Minibinder design against ribosomal protein S18-alanine N-acetyltransferase from Bacillota

Target sequence: MFKIRKMIYSDIDLISELERKIFKNPWSYESFKSALNNEYAHYFVVEKNNDLIGYFGMIIVLDECQIHNIGIIEEEQNQGYGNKIMQYIVDYCKENNIKYISLEVREYNFKAIHLYSKFGFKKMSRINGYYTNPSEDGLLMRLDIGEKFERIENSSYRNVM

Starting binder sequence: MKNLNLGIRFTSKDGNFQWAKISRDGVRAIDSEGNEVLSEEEIKQIEKIAEKYYDASPEKITDIFAAFKLYLSGKITIEELKEKLEEIDKR

Backbone model:
Amino acid sequence: MFKIRKMIYSDIDLISELERKIFKNPWSYESFKSALNNEYAHYFVVEKNNDLIGYFGMIIVLDECQIHNIGIIEEEQNQGYGNKIMQYIVDYCKENNIKYISLEVREYNFKAIHLYSKFGFKKMSRINGYYTNPSEDGLLMRLDIGEKFERIENSSYRNVM
Amino acid sequence: MKNLNLGIRFTSKDGNFQWAKISRDGVRAIDSEGNEVLSEEEIKQIEKIAEKYYDASPEKITDIFAAFKLYLSGKITIEELKEKLEEIDKR
Repeated sequence: MFKIRKMIYSDIDLISELERKIFKNPWSYESFKSALNNEYAHYFVVEKNNDLIGYFGMIIVLDECQIHNIGIIEEEQNQGYGNKIMQYIVDYCKENNIKYISLEVREYNFKAIHLYSKFGFKKMSRINGYYTNPSEDGLLMRLDIGEKFERIENSSYRNVM
Repeated sequence: MKNLNLGIRFTSKDGNFQWAKISRDGVRAIDSEGNEVLSEEEIKQIEKIAEKYYDASPEKITDIFAAFKLYLSGKITIEELKEKLEEIDKR
């Protein structure tokens, strides 16, 4: 039973624990709390059978959305949830009259890049040394809302700030 | 107690997709071809403004991000940016 819902304050302890398992440079409890209090920040949790398995967040300013965080615990990856998360984000942005969805991704994260590309995201630029620990270039990718895309399956990805 | 480190994706007033980094390590912005789009004078201006907020508390970071994005997108002036940041700082 897969479900996406708005993140609430009572989720933060468990999400912080998942965050430390998923990412090398994890967000703090205070960072999540601050995101829930911010009008630009839109944060969601991903549940399977009432268990939190991941979360994602985006910042919306004007008519543009930046995806900041997408994380699914390792044992739940490759179950098609990345595809479902991306579809939810696109639908959410359409309902909010957003024109552009953008993200940054490690240049060698081929699984995530493949997923984004199948949704119609295009590589816009490369940023030398964007990521640290370890050092890696970043790719900027953008989806223009209104472009056609196809659903894809069995993808997982990470997006770290 | 670190680190304003903003990666801001924005559409310039001319409609061009651009990316800016605003951090303690410096300010830069590039277009989709990787060309630098800010003059040294603009960089120094933004650095001087951002300098006050490098140690901003976590609850202010997203509002600071949004203020800089509005400025870079051409929606507010640099004076309006300063006013927004001072308002955020007072919280």

All structures and outcomes here are computed predictions, with no measured affinities behind them.

1. The first mutant, A66G/L70R, alters the binder's second helix, where A66 rests against target Y40 and V61, and L70 against target V61 and L62. The pair is computed to be strongly unfavorable, so the starting design remains the incumbent. No reliable binding pose emerges. Lost nonpolar contact or a helix loosened by glycine could be responsible, but the mutations cannot be separated.

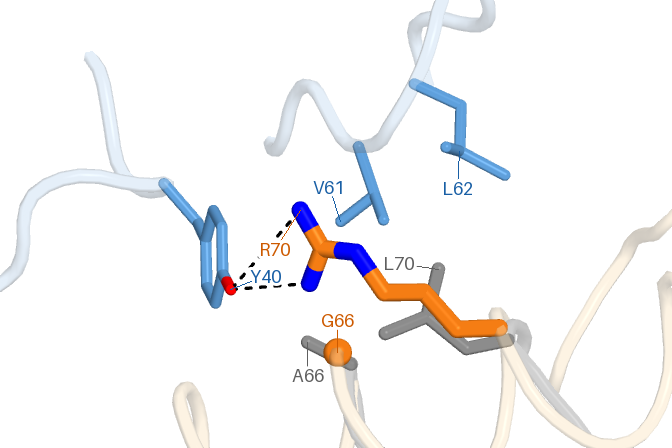
Binder A66G/L70R with target Y40, V61 and L62, showing old side chains in gray, new ones in orange and target residues in blue. In every panel, a dashed line is a polar contact in that particular model; some don't hold up in repeat predictions, and the text doesn't count them.

2. I8T/A66L changes binder I8, a first-strand residue that grazes target Q66, and enlarges the alanine facing target Y40 and V61. The computed effect is strongly unfavorable. The binder cannot be placed with confidence, perhaps because leucine crowds the interface or threonine weakens the fold.

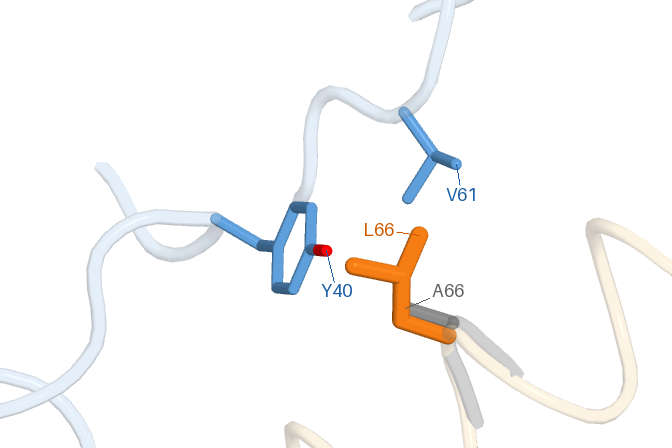
Binder A66L, laid onto the earlier design's pose, with target Y40 and V61.

3. E59T replaces a second-helix glutamate whose backbone hydrogen-bonds to target S34. It is computed to be neutral and is not kept. Threonine retains that bond and adds contact with target E30 and S34, while binder R9 gains target L140 and binder A66 loses target V61.

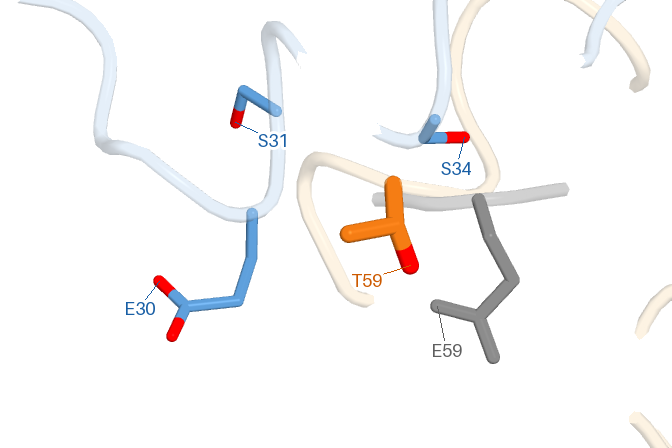
Binder E59T with target E30, S31 and S34.

4. E59Q removes the charge from the same glutamate beside target S34. The prediction is again neutral, and the incumbent stands. Glutamine keeps the backbone bond and lies against target S34, suggesting that the main chain matters more here than the charge.

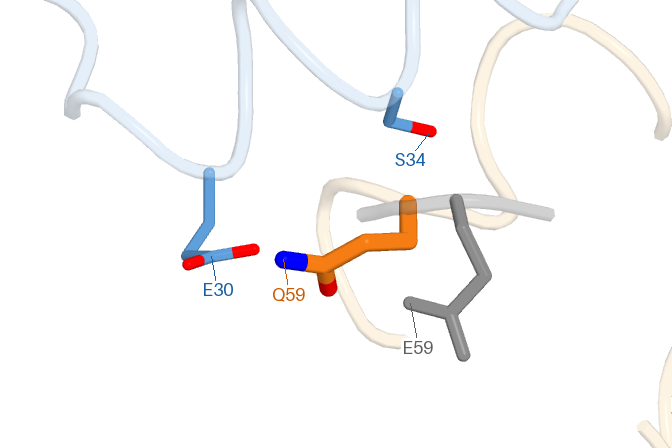
Binder E59Q with target E30 and S34.

5. A66L alone enlarges the alanine that meets target Y40 and V61. This is computed to be strongly unfavorable. No dependable pose remains, so leucine is sufficient to explain the second mutant's result. The helix probably sits too close to the target to accommodate it.

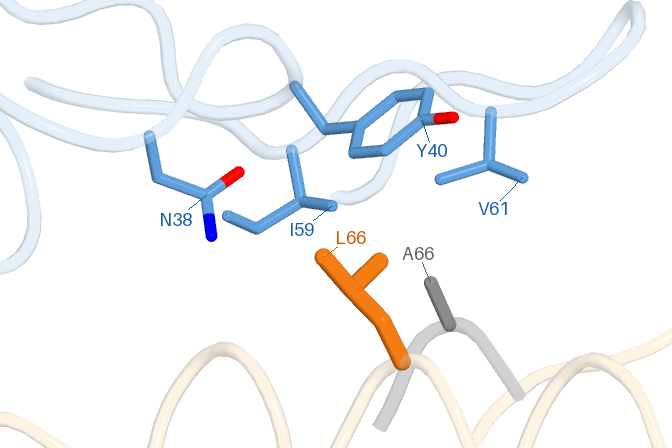
Binder A66L with target N38, Y40, I59 and V61.

6. F65S removes a second-helix ring that lies against target I59 and Q66. The mutation is computed to be highly unfavorable. The binder's placement becomes uncertain, probably because a small polar serine cannot cover the surface that phenylalanine buries.

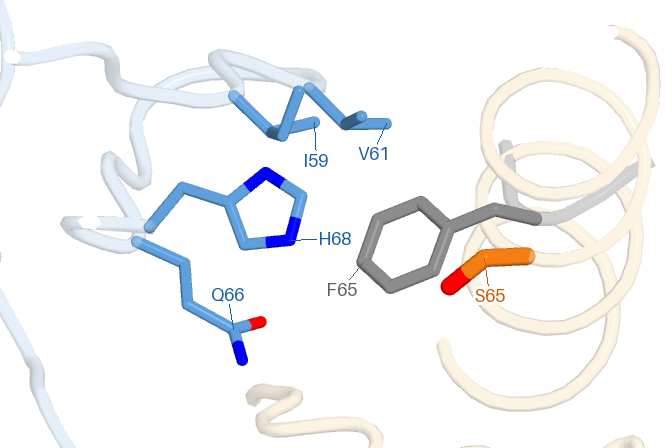
Binder F65S with target I59, V61, Q66 and H68.

7. D63S shortens a second-helix aspartate that hydrogen-bonds to target N38. The computed result is essentially unchanged, and D63 stays. Serine also bonds to target N38, so the charge seems dispensable. Elsewhere, binder F17 loses contact with target L140, and binder A66 with target V61.

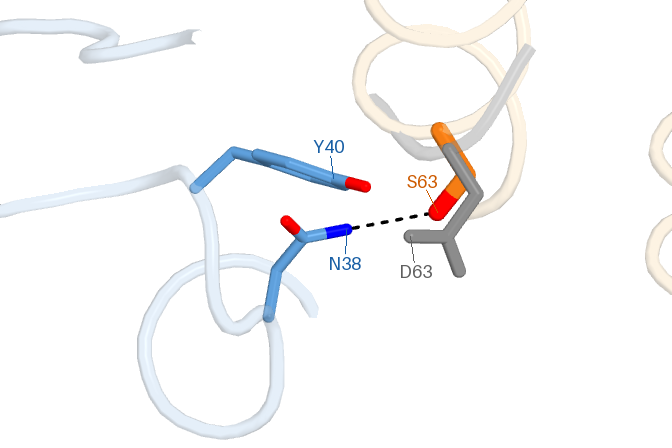
Binder D63S with target N38 and Y40.

8. F65K/K69R replaces both the ring over target I59 and Q66 and a lysine, one helical turn away, that touches target V61 and forms a salt bridge with target E64. Together they are computed to be strongly unfavorable. No trustworthy pose results. Given F65S, losing the ring is the likelier cause, though K69R is untested alone.

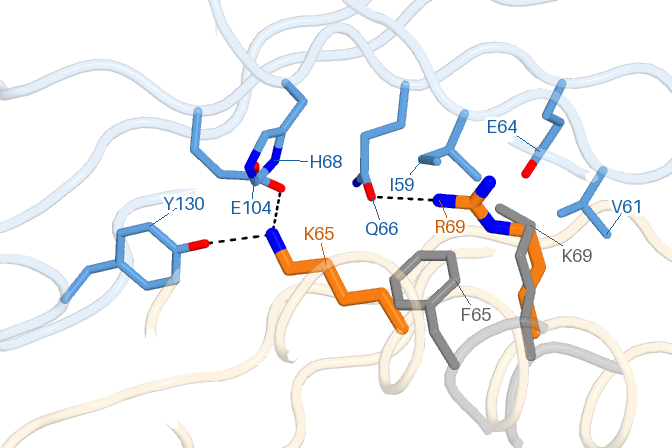
Binder F65K/K69R with target I59, V61, E64, Q66, H68, E104 and Y130.

9. S32N/F65S changes a loop serine that skims target M124 and S125, and again removes the ring from target I59 and Q66. This mutant is computed to be unfavorable against the incumbent. It fares less poorly than F65S alone, but without a reliable pose, no contact explains the difference.

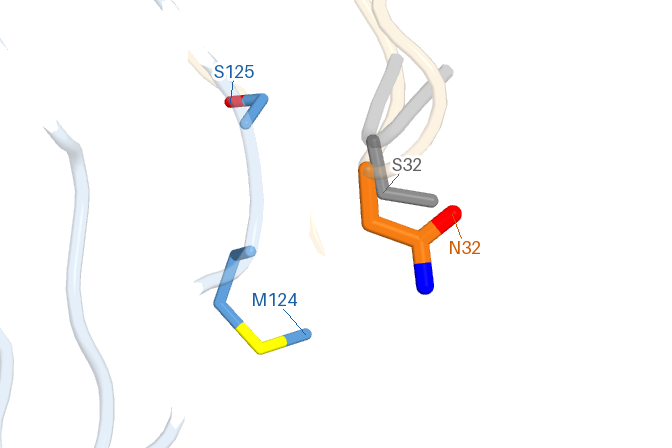
Binder S32N with target M124 and S125.

10. T62I replaces a second-helix threonine nestled against target N38, Y40 and I59. It is computed to be favorable and becomes the incumbent. Isoleucine keeps those neighbors and reaches target A35, although binder A66 loses touch with target V61. A larger branched side chain without a hydroxyl probably fills this largely nonpolar patch better.

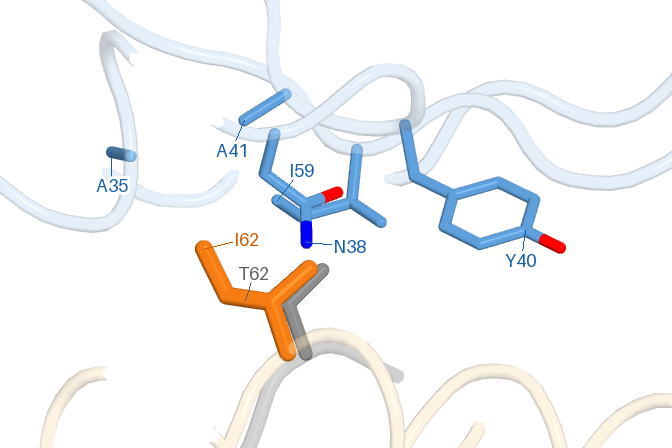
Binder T62I with target A35, N38, Y40, A41 and I59.

11. I62E puts a carboxylate where the new isoleucine meets target A35, N38, Y40 and I59. The computed outcome is strongly unfavorable. Glutamate touches only target N38, and new contacts from binder F65 and A66 to target V61 do not compensate. The order of isoleucine, then threonine, then glutamate fits a site that rewards nonpolar surface and penalizes buried charge.

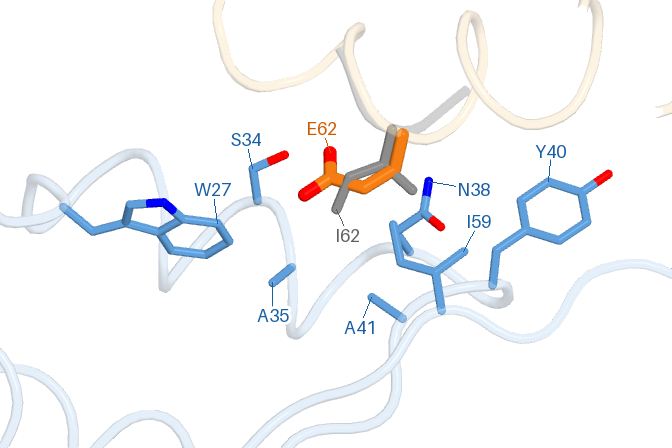
Binder I62E with target W27, S34, A35, N38, Y40, A41 and I59.

12. F10N/E59N alters residues with only marginal contact in the incumbent: first-strand F10 near target E64, and E59 near target S34. The combination is computed to be unfavorable. Binder N59 makes a backbone bond to target S34, N10 has no stable partner, and the binder shifts. Its G7 and R9 lose their backbone bonds to target Q66, while R9 meets target Y100 and binder Q18 reaches target M124 and R142. F10 may brace the strand within the binder, but neither mutation is isolated.

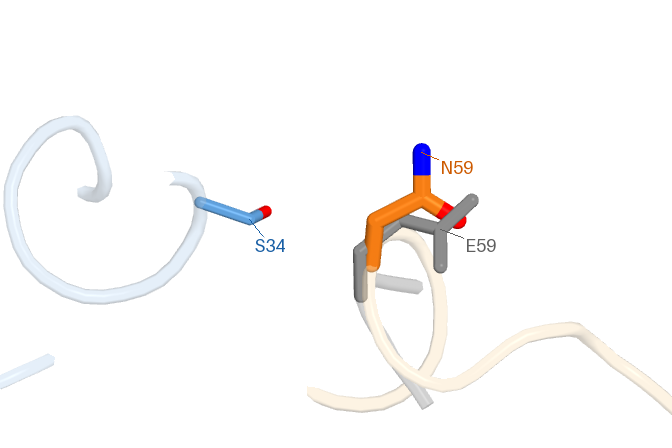
Binder E59N with target S34, the old binder laid onto the new pose.

13. T11I replaces a first-strand threonine that hydrogen-bonds to target E64 through both backbone and side chain. It is computed to be highly unfavorable. Isoleucine touches target E64 and Y100 but makes neither bond. The same substitution helps at binder position 62, so the difference is probably that this hydroxyl has a partner to satisfy.

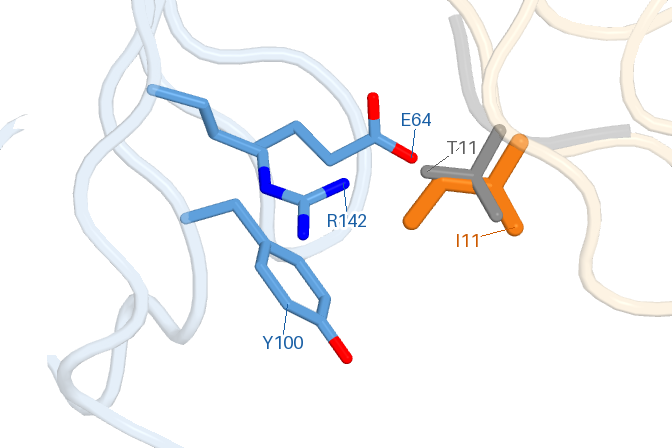
Binder T11I with target E64, Y100 and R142.

14. R9Q/S23N changes a first-strand arginine and a second-strand serine with no lasting target contact. R9 lies along target Q66, S102, L103 and E104, forming a salt bridge with E104 and hydrogen bonds to target S102 and the I67 backbone. The pair is computed to be strongly favorable, and both join T62I in the incumbent. Q9 keeps the backbone bond to target Q66, touches target Q66, S102 and L140, and bonds to the target's L103 backbone. Binder N23 stays out of contact, and binder F17 loses target S102. A shorter, neutral amide may suit this site better despite the lost salt bridge, though S23N could contribute through the fold.

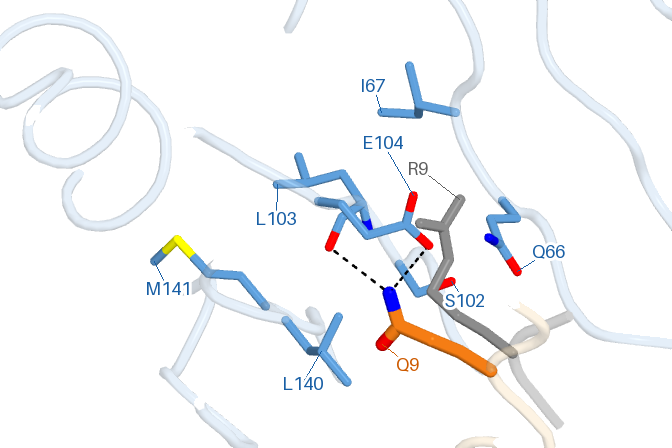
Binder R9Q with target Q66, I67, S102, L103, E104, L140 and M141.

15. S32V replaces the loop serine at the fringe of target M124 and S125. Its computed effect is neutral, so it is not carried forward. Valine only brushes the same residues, probably burying too little surface to matter.

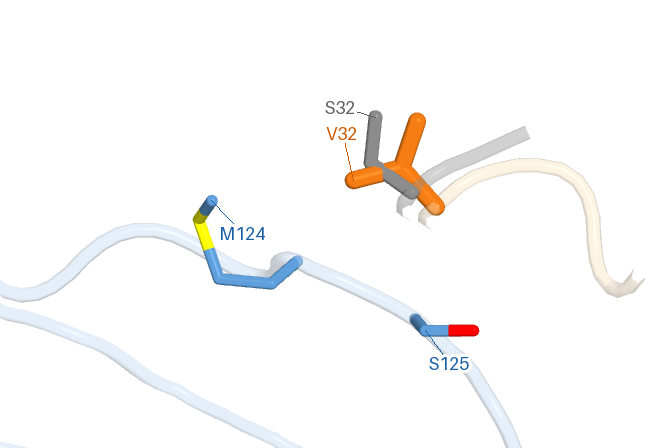
Binder S32V with target M124 and S125.

16. F17I/A66K changes a second-strand ring resting on target M124, L140 and R142, along with the alanine against target Y40. The mutant is computed to be strongly unfavorable. I17 retains only target R142, while K66 hydrogen-bonds to target Y40 and touches target V61. Binder L70 loses target V61, and binder W19 gains a bond to target E104. Lost aromatic coverage and crowding at binder position 66 are both plausible causes.

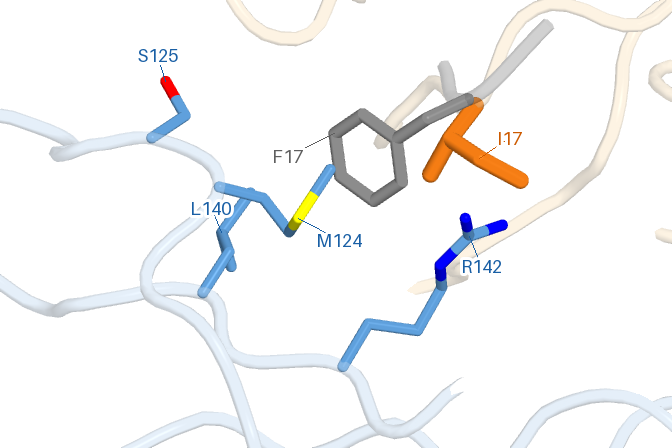
Binder F17I with target M124, S125, L140 and R142.

17. Q9K restores a positive charge where glutamine touches target Q66, S102 and L140 and bonds to the target's L103 backbone. This is computed to be unfavorable. Lysine forms the salt bridge with target E104 but gives up the L103 bond and the L140 contact. With binder N23 held constant, this supports a preference for glutamine, perhaps because the ion pair does not repay the cost of stripping water from the charges.

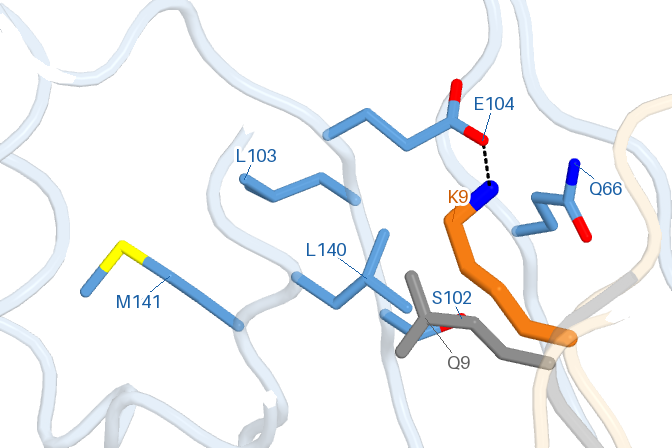
Binder Q9K with target Q66, S102, L103, E104, L140 and M141.

18. W19L/F65A replaces the second-strand tryptophan against target I127, Y130 and L140, and the phenylalanine against target I59 and Q66. The computed result is highly unfavorable. L19 reaches only target I127, and A65 has no persistent contact. Binder Q9 gains a bond to target S102 and contact with target L103 and E104, apparently too little to offset the missing rings. Each mutation's share is unresolved.

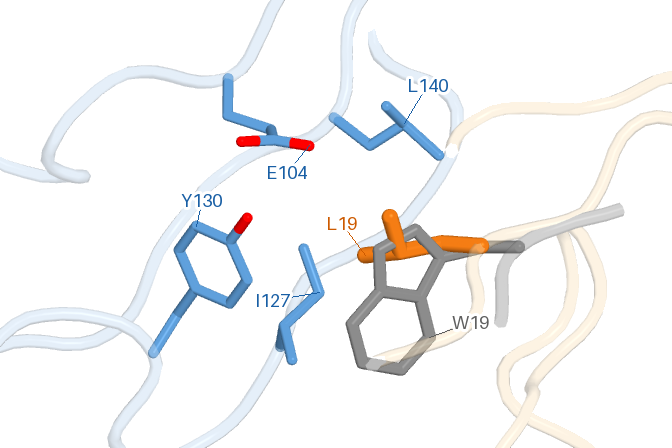
Binder W19L with target E104, I127, Y130 and L140.

The best design overall is mutant 14, which carries R9Q/S23N/T62I. It is computed to be strongly favorable relative to the start, with a confidently predicted interface.

Final binder sequence: MKNLNLGIQFTSKDGNFQWAKINRDGVRAIDSEGNEVLSEEEIKQIEKIAEKYYDASPEKIIDIFAAFKLYLSGKITIEELKEKLEEIDKR

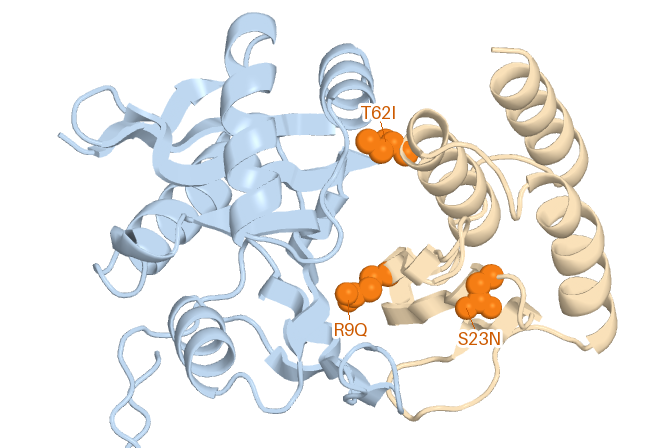
The final complex, with the target in pale blue, the binder in pale orange and side chains that differ from the start as orange spheres.

The predictions favor a hydrogen-bonded first strand supported by nonpolar patches. Binder G7 and Q9 hold target Q66 through backbone bonds, and binder T11 offers both backbone and hydroxyl to target E64. Position 9 does best with glutamine, tested only alongside S23N. On the second strand, the favored design keeps aromatic F17 and W19 around target L140. On the helix, it has nonpolar I62 and aromatic F65 against target I59, and small A66 against target Y40. It also retains K69 beside target E64 and L70 on target V61 and L62, though, like F17 and W19, these are varied only in pairs.

The predictions disfavor a carboxylate at binder position 62, small or polar residues at 65, bulk at 66, loss of the hydroxyl at 11, and a positive charge at 9 merely to pair with target E104. Single mutations at binder positions 32, 59 and 63 are tolerated but bring no predicted gain in binding.